User: The target is a DUF551 domain-containing protein from Streptococcus.

Target sequence: MEWIEIKTRPLTDEEEELYPFADFMFDCPVPDVFENVLVTLGDGRIEVDMFDDYGYSGVDFSEYGGIVIAWKPLPKPFRKET

Starting antibody Fv, numbered sequentially along each chain (H: heavy, L: light): VH: QVQLQESGAEVMKPGASVKISCKATGYDITYRSMEWMKQRPGGGLEYIGEIRTRRGKIYYNEKFKGKATFTADTSSNTAYMQLSSLTSEDSAVYYCARYLGALDYWGQGTTLTVSS VL: DIELTQSPATLSVTPGDSVSLSCRASQSVSNYLHWYQQKSHEPPRLLIKYASLLQSGIPSRFSGSGSGTDFTLSINSVETEDFGMYFCGQQLQLPLTFGGGTKLEIK

Here is the predicted structure of the unmutated complex.
């Protein structure tokens, strides 16, 4: 699966009331909440991170939020043939 | 290797003000809220409020409005809480903590003693 | 404000026992309920987030369950380093609130 580039937009007035501590809204496909995914960071590193829901602070990546520039689902683990 | 390092213990007189610092290392404070808690002797934790610097958002628990003031210096990666008009009721340990779905890293605590 | 009531206030056990600690919310907090451990002279540390998700670096003998208003922290086979205070905290709505704590002590 191709990398999904992170895109953001400002909150609407309604969103400001619901998510007063969110910095932005994502304007791209995002992982499911609690899904671990591959992320590309602004400095070029690739890491595993989890996507979280912070309630009134919105959603973001757990470890590297703010510096994630792209994500994609984790590959299936290696399995030996039976 | 996220760490929150608070300033040292303080002994203050009633009526004074004190400023507690919380220096973050291992992450940039502009990407997460910093929360502040009070713990009195006997163990109860009380939420004071939080600061999110990116859009200048601050929340104070109603109990602490007028008592606590939050600021930050993003160039030094440090958050501050000022407590004003100190009384003996302000004697407690004060913690900063990083908000990340929960409070995942806590400062070591700053003990404040207000005595006449 | 959402009140969190922890019980029992004190739990005296022998290492190797299994225990459960209770936290009850005055209204639903969905799964926005977290568990913290605090040992003497230390800050709290996060054990369980979102009722049941074990924080990285926390031993698997700790587990959490529940949703809504009733939550349980379980410790399977208590070890000597587990003695101390345990707090629940809710992060569904402001102001954030904490339970009064359960002291886990050696019998």
């Amino acid at each position: 699966m191709e990398w999904i580039e992170i895109k953001t937009r400002p909150l609407t007035d309604e969103e400001e009331e619901l998510y007063p501590f969110a910095d932005f809204m994502f304007d791209c496909p995002v992982p499911d909440v609690f899904e671990n995914v591959l992320v590309t960071l602004g400095d070029g590193r690739i890491e595993v991170d989890m996507f979280d829901d912070y309630g009134y602070s919105g959603v973001d990546f757990s470890e590297y939020g703010g510096i994630v520039i792209a994500w994609k689902p984790l590959p299936k683990p290696f399995r030996k043939e039976t | 290797q996220v760490q929150l390092q608070e300033s040292g213990a303080e002994v203050m007189k009633p009526g004074a003000s004190v400023k507690i610092s919380c220096k973050a290392t291992g992450y940039d404070i502009t990407y997460r809220s910093m929360e502040w808690m009070k713990q009195r002797p006997g163990g109860g934790l009380e939420y004071i409020g939080e600061i999110r610097t990116r859009r200048g958002k601050i929340y104070y628990n109603e109990k602490f409005k007028g008592k606590a003031t939050f600021t930050a210096d993003t160039s030094s990666n440090t958050a501050y809480m000022q407590l004003s008009s100190l009384t003996s009721e302000d004697s407690a340990v004060y913690y900063c903590a990083r908000y990340l779905g929960a409070l995942d890293y806590w400062g070591q605590g700053t003990t404040l003693t207000v005595s006449s | 404000d959402i009140e969190l009531t922890q019980s029992p206030a004190t739990l005296s056990v022998t290492p190797g026992d299994s225990v459960s600690l209770s936290c009850r919310a005055s209204q639903s907090v969905s799964n926005y309920l977290h568990w913290y451990q605090q040992k003497s002279h230390e800050p709290p540390r996060l054990l369980i987030k979102y009722a049941s998700l074990l924080q990285s670096g926390i031993p698997s003998r700790f587990s959490g369950s529940g949703s809504g208003t009733d939550f349980t922290l379980s410790i399977n086979s208590v070890e000597t380093e587990d003695f101390g205070m345990y707090f629940c905290g809710q992060q569904l709505q402001l102001p954030l609130t904490f339970g009064g704590g359960t002291k886990l002590e050696i019998k």

Model: The structures and binding effects here are all computed estimates that experiments would have to confirm.

User: H:Arg55 pairs with target Glu16 and contacts Ala22 and Asp23; H:Ile58 grazes Phe21. Before I order H:arginine 55 to tyrosine with H:isoleucine 58 to phenylalanine, does it hurt binding?

Model: Yes, predicted binding suffers badly, and no reliable pose emerges. Tyrosine cannot replace the salt bridge, which may contribute.

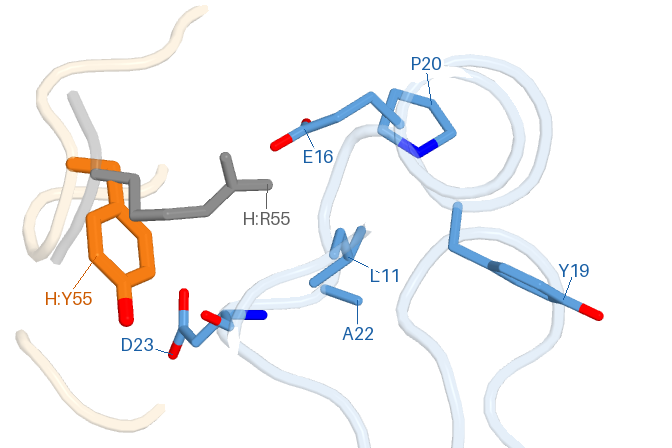
H:arginine 55 to tyrosine on the parent's pose near Glu16 and Asp23, with old side chains gray, new orange and target blue. These views use one predicted model apiece and draw its polar contacts as dashes; the text follows the consensus of the predictions, so the two can differ.

User: Rate H:threonine 30 to lysine, H:serine 33 to tryptophan and H:lysine 57 to methionine. The first two positions brush target Asp23 and Phe21, respectively; H:Lys57 pairs with Glu16 and lies against Phe21.

Model: They hurt greatly in the prediction, leaving the pose uncertain. Methionine drops a charge facing Glu16, and tryptophan may crowd Phe21.

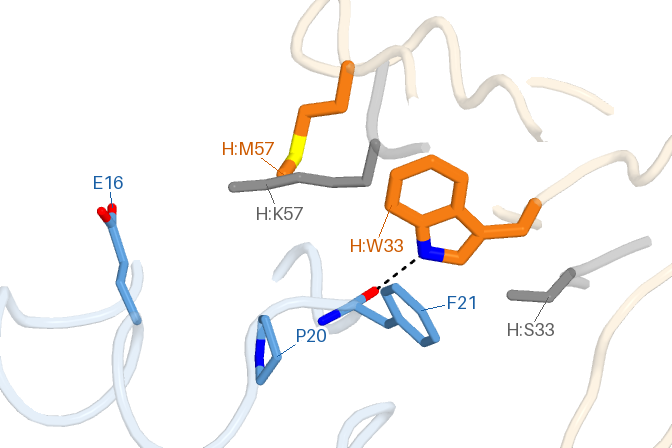
H:lysine 57 to methionine and H:serine 33 to tryptophan near Glu16 and Phe21.

User: H:Arg52 grips target Phe21 and Asp23, H:Leu100 touches Tyr54 and Ser62, and L:Leu94 meets Tyr56. Would H:arginine 52 to asparagine, H:leucine 100 to isoleucine and L:leucine 94 to aspartate help or hurt?

Model: Hurt, severely, in the model, with no dependable pose. Losing a salt bridge and putting charge against an aromatic ring are both plausible causes.

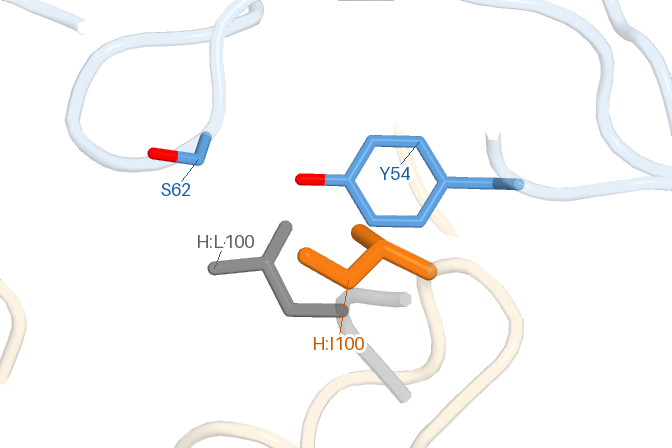
H:leucine 100 to isoleucine near Tyr54 and Ser62.

User: H:Tyr59 rests on target Phe21, and H:Gly101 skims Tyr54. Do H:tyrosine 59 to glutamine and H:glycine 101 to alanine hold the target more firmly?

Model: No, far less firmly, by prediction, and the pose is unresolved. Phe21 may miss its aromatic partner, or the loop may need glycine's flexibility.

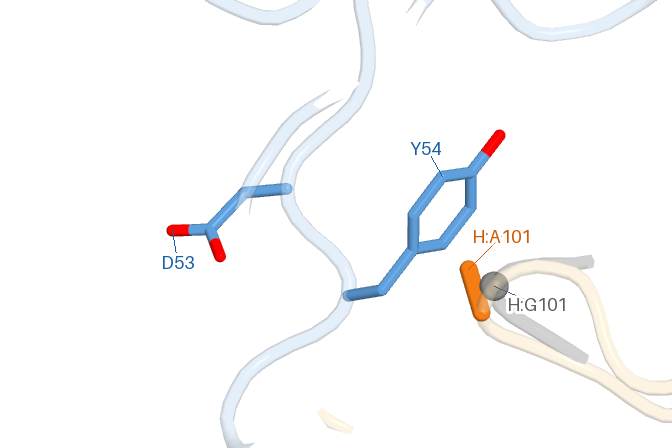
H:glycine 101 to alanine on the parent's pose near Asp53 and Tyr54.

User: Do H:isoleucine 58 to valine, H:tyrosine 59 to serine and L:leucine 92 to phenylalanine make a poorer binder? Both heavy positions touch target Phe21, H:Ile58 only lightly; L:Leu92 grazes Tyr56.

Model: Yes, a poorer predicted binder, without a trustworthy pose. Removing the H:Tyr59 ring is again a suspect.

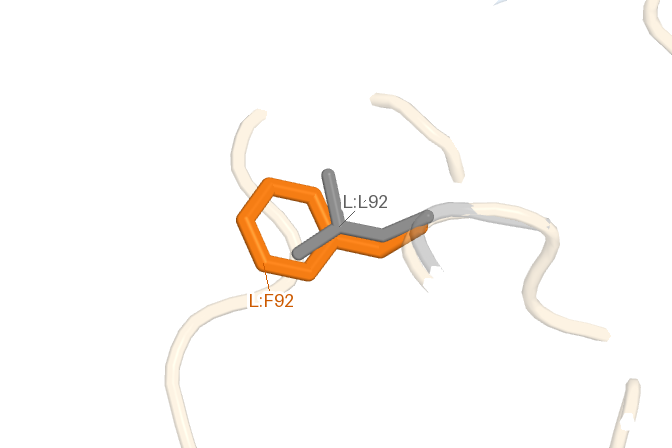
L:leucine 92 to phenylalanine on the parent's pose, with no target residue close enough to draw.

User: L:Tyr32 and L:Tyr50 hydrogen-bond to target Asp53 and touch Gly55 and Phe34, respectively; L:Leu94 meets Tyr56. Would ordering L:tyrosine 32 to phenylalanine, L:tyrosine 50 to tryptophan and L:leucine 94 to tryptophan cost binding?

Model: Yes, computed binding falls steeply and no pose is convincing. Both tyrosine hydroxyls disappear, and the tryptophans may not fit.

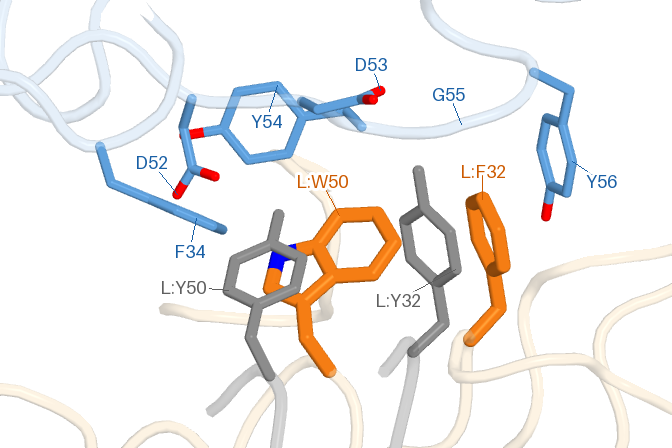
L:tyrosine 50 to tryptophan and L:tyrosine 32 to phenylalanine near Phe34 and Asp53.

User: H:Tyr99 lies against target Tyr54 and bonds to its backbone; L:Leu92 grazes Tyr56, and L:Leu94 presses on it. Rate H:tyrosine 99 to leucine, L:leucine 92 to valine and L:leucine 94 to isoleucine.

Model: Neutral, by prediction, so the parent stays. H:Leu99 contacts Tyr56 instead, and the light-chain replacements keep their contacts. The H:Tyr99 hydrogen bond appears dispensable.

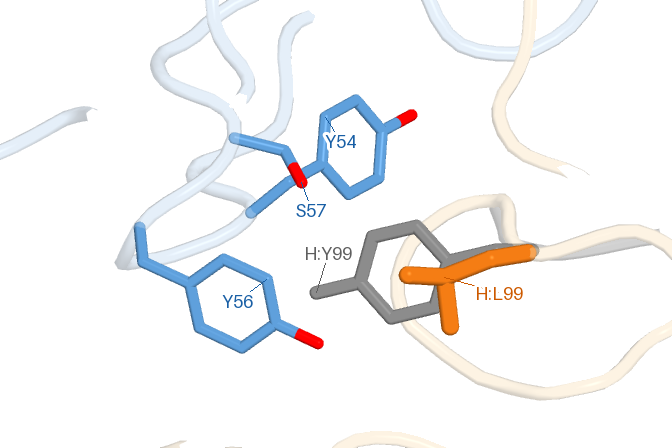
H:tyrosine 99 to leucine near Tyr54 and Tyr56.

User: H:Arg32 pairs with target Asp60, bonds to the Phe61 and Ser62 backbone and touches Gly65. H:Leu100 meets Tyr54 and Ser62, and L:Leu53 meets Phe34. Would H:arginine 32 to phenylalanine, H:leucine 100 to asparagine and L:leucine 53 to methionine help or hurt?

Model: Help, the model says, and this variant becomes the parent. H:Phe32 only brushes the target, but H:Asn100 hydrogen-bonds to Tyr54 and the Ser62 backbone, L:Met53 reaches Met50 as well as Phe34, and L:Tyr32 gains a bond to the Gly55 backbone. Together these may outweigh the lost salt bridge.

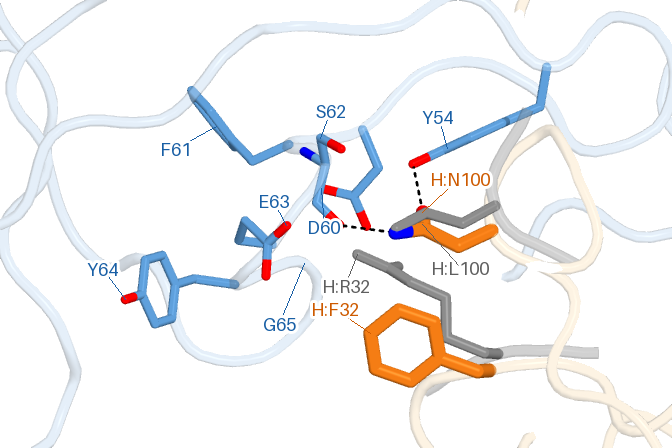
H:arginine 32 to phenylalanine and H:leucine 100 to asparagine near Tyr54, Asp60 and Ser62.

User: H:Ala102 has no lasting contact, and L:Leu92 grazes target Tyr56. I'm curious whether H:alanine 102 to leucine and L:leucine 92 to lysine tighten the hold.

Model: No, the modelled hold is looser. H:Leu102 just reaches Asp52 and Tyr54, while L:Lys92 makes no stable contact. H:Asn100 loses its bond to Tyr54 and L:Tyr32 loses two backbone bonds, perhaps because added bulk shifts that strand.

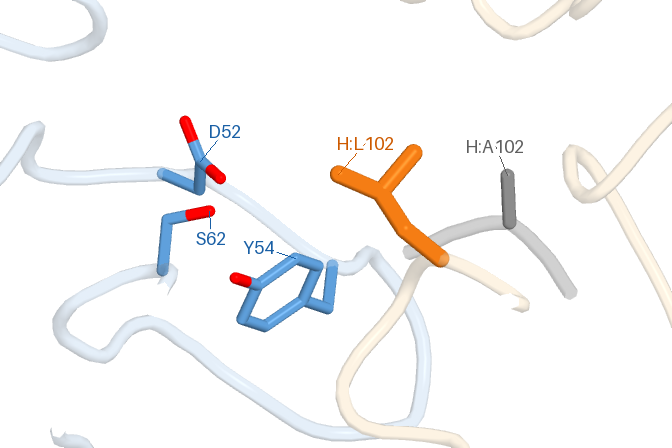
H:alanine 102 to leucine near Asp52 and Tyr54.

User: H:Phe32 brushes target Ser62, Glu63 and Gly65, H:Ser33 brushes Phe21, and L:Tyr50 covers Phe34 and Asp52. Do H:phenylalanine 32 to serine, H:serine 33 to lysine and L:tyrosine 50 to isoleucine give a poorer binder?

Model: Yes, a much poorer one is predicted, with no settled pose. Lysine may crowd Phe21, and isoleucine lacks tyrosine's ring and hydroxyl.

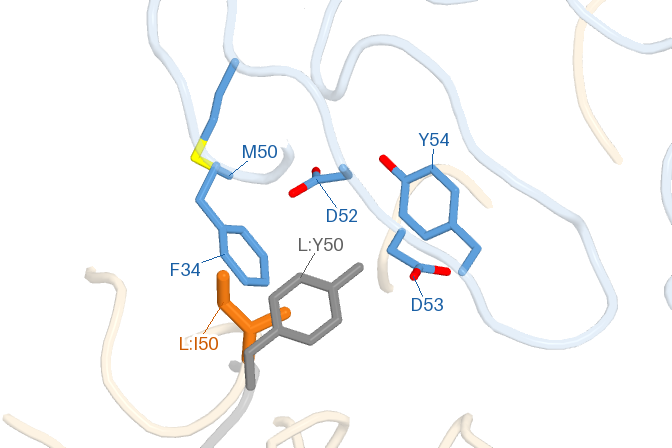
L:tyrosine 50 to isoleucine near Phe34 and Asp52.

User: H:Glu50 bonds to target Tyr56, H:Arg52 pairs with Asp23, and both touch Phe21; H:Gly101 skims Tyr54. Before I order H:glutamate 50 to tryptophan, H:arginine 52 to phenylalanine and H:glycine 101 to proline, do they hurt?

Model: Yes, expected binding suffers heavily, and the pose is unclear. Rings replace two charged partners, and proline may distort the loop.

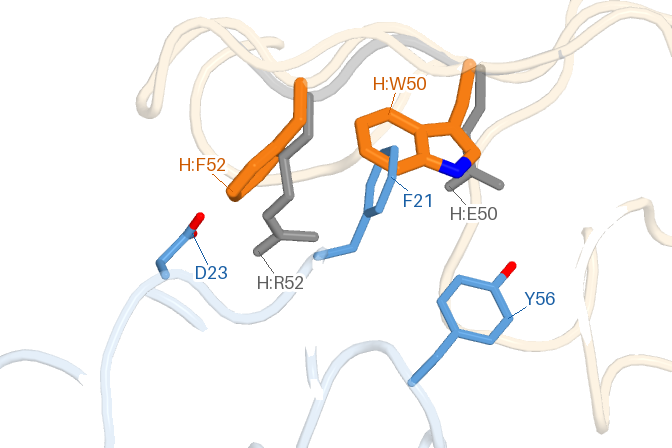
H:glutamate 50 to tryptophan and H:arginine 52 to phenylalanine on the parent's pose near Phe21, Asp23 and Tyr56.

User: Rate H:serine 33 to arginine, L:tyrosine 50 to tryptophan and L:leucine 96 to alanine. These sit by target Phe21, on Phe34 and Asp52, and against Tyr56, respectively.

Model: They hurt sharply in the model, which finds no credible pose. Two positions may become overfilled while alanine leaves Tyr56 less covered.

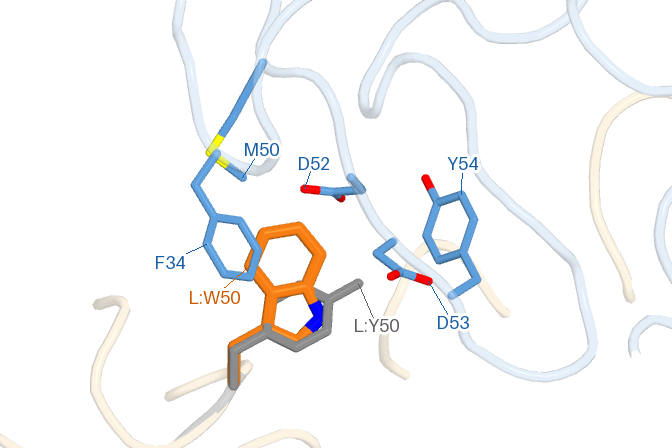
L:tyrosine 50 to tryptophan on the parent's pose near Phe34 and Asp52.

User: H:Tyr31 covers target Gly66 and Ile67, H:Ser33 brushes Phe21, and H:Asn100 bonds to Tyr54 and Ser62. Would H:tyrosine 31 to isoleucine, H:serine 33 to leucine and H:asparagine 100 to tyrosine help or hurt?

Model: Hurt, greatly, by prediction, with no reliable pose. Positions H:33 and H:100 may lack room for these side chains.

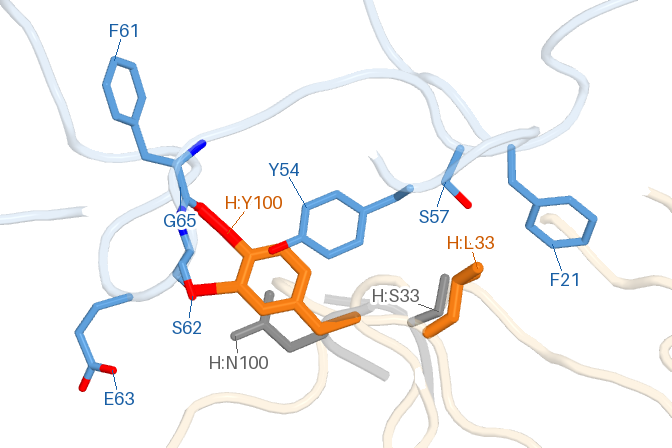
H:asparagine 100 to tyrosine and H:serine 33 to leucine near Phe21, Tyr54 and Ser62.

User: H:Arg55 and H:Lys57 both pair with target Glu16. Do H:arginine 55 to valine and H:lysine 57 to valine bind it more firmly?

Model: No, far less firmly in the computation, and the pose is undetermined. Short, uncharged valines remove both salt bridges, the likeliest explanation.

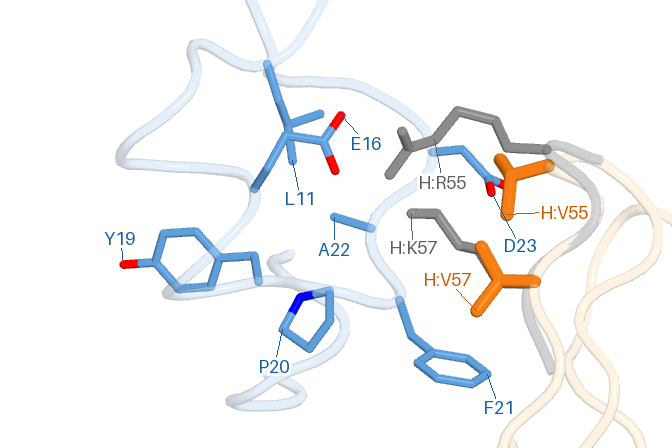
H:arginine 55 to valine and H:lysine 57 to valine on the parent's pose near Glu16 and Asp23.

User: H:Ser33 brushes target Phe21, and L:Leu94 meets Tyr56. Is the variant with H:serine 33 to methionine and L:leucine 94 to methionine a poorer binder?

Model: Yes, far poorer, by prediction, and without a dependable pose. Every enlargement of H:Ser33 so far accompanies a large loss, suggesting tight space, though none comes alone.

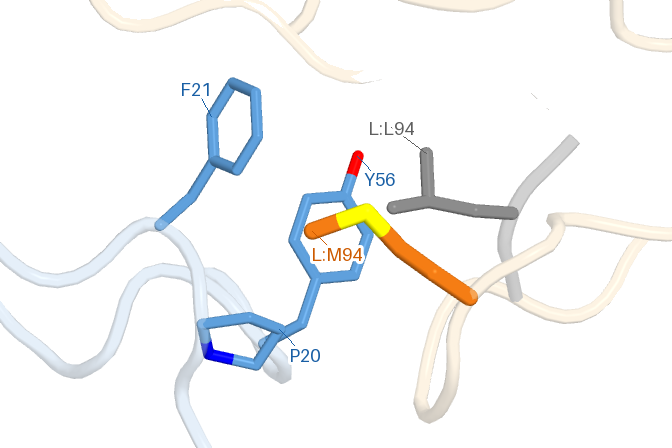
L:leucine 94 to methionine near Phe21 and Tyr56.

User: H:Tyr99 contacts target Tyr54 and its backbone; H:Asp104 has no lasting contact. If I order H:tyrosine 99 to glycine with H:aspartate 104 to alanine, does binding suffer?

Model: No, predicted binding improves greatly, and this becomes the parent. Neither new residue steadily touches the target. H:Tyr105 gains a hydrogen bond to Glu63 and H:Glu50 regains packing against Tyr56, while H:Asn100 trades its hydrogen bonds for packing on Tyr54 and L:Tyr32 loses its Gly55 bond. Less bulk and negative charge may let the loop settle against this acidic surface, but neither mutation earns sole credit.

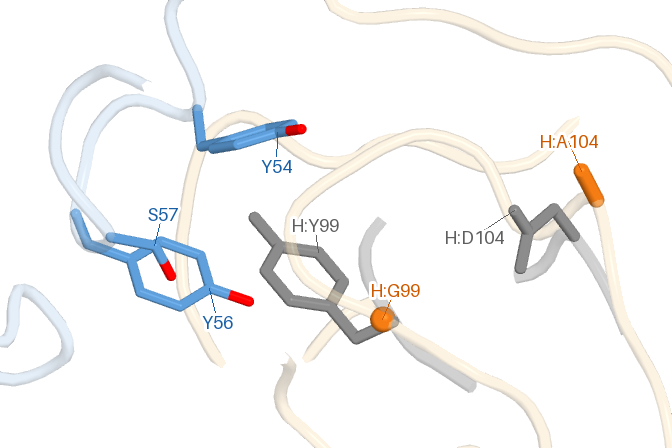
H:tyrosine 99 to glycine and H:aspartate 104 to alanine, with Tyr54 and Tyr56.

User: H:Arg52 touches target Phe21 and pairs with Asp23; L:Tyr50 covers Phe34 and bonds to Asp52. Rate H:arginine 52 to glutamate with L:tyrosine 50 to alanine.

Model: They hurt predicted binding badly. H:Glu52 still touches Phe21 but probably repels Asp23, and L:Ala50 keeps only Phe34. L:Tyr32 also loses its Asp53 backbone bond. New contacts from H:Glu35 to Tyr56 and H:Lys57 to Pro20 apparently cannot compensate.

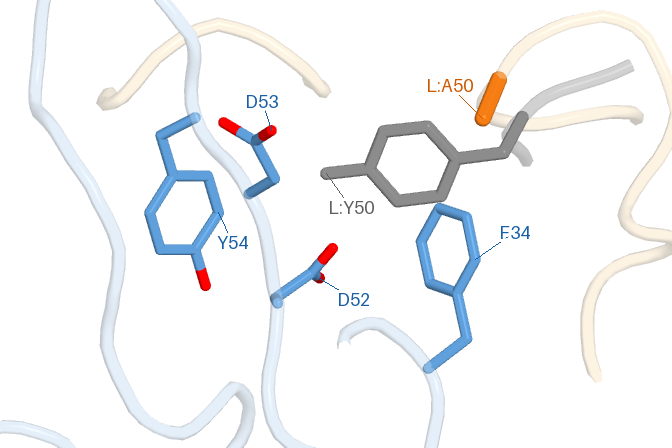
L:tyrosine 50 to alanine near Phe34 and Asp52.

User: Which design comes out best, and what does this target want?

Model: The best carries H:Phe32, H:Gly99, H:Asn100, H:Ala104 and L:Met53. It has a confidently modelled interface and far better predicted binding than the start.

Final sequence: VH: QVQLQESGAEVMKPGASVKISCKATGYDITYFSMEWMKQRPGGGLEYIGEIRTRRGKIYYNEKFKGKATFTADTSSNTAYMQLSSLTSEDSAVYYCARGNGALAYWGQGTTLTVSS VL: DIELTQSPATLSVTPGDSVSLSCRASQSVSNYLHWYQQKSHEPPRLLIKYASMLQSGIPSRFSGSGSGTDFTLSINSVETEDFGMYFCGQQLQLPLTFGGGTKLEIK

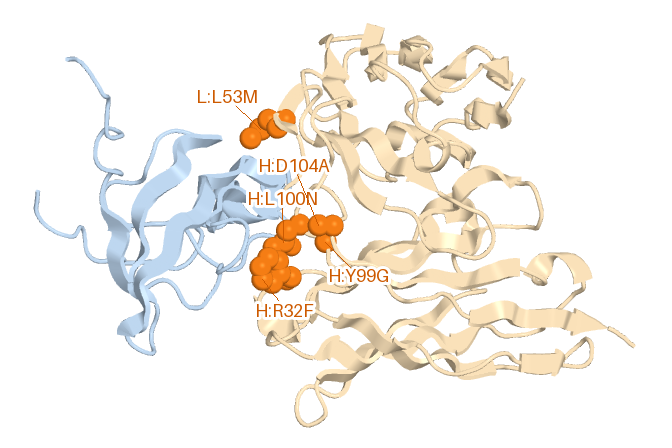
The final complex, with target pale blue, binder pale orange and mutated side chains as orange spheres.

The predictions favor positive side chains facing the target's acids: H:Arg55 and H:Lys57 at Glu16, H:Arg52 at Asp23, and H:Arg98 at Glu63. They favor tyrosines that both pack and hydrogen-bond, L:Tyr32 at Asp53 and L:Tyr50 at Phe34 and Asp52, with H:Tyr59 against Phe21 and H:Tyr31 over Gly66 and Ile67. Target Tyr56 suits a hydrogen bond from H:Glu50 and medium aliphatic side chains at L:94 and L:96.

They also favor compact residues from H:99 to H:102 and no acid at H:104. They disfavor enlarging H:Ser33, replacing L:Tyr50, and removing or reversing the positive charges facing Glu16 and Asp23. Because every variant combines mutations, each single-position preference remains an inference.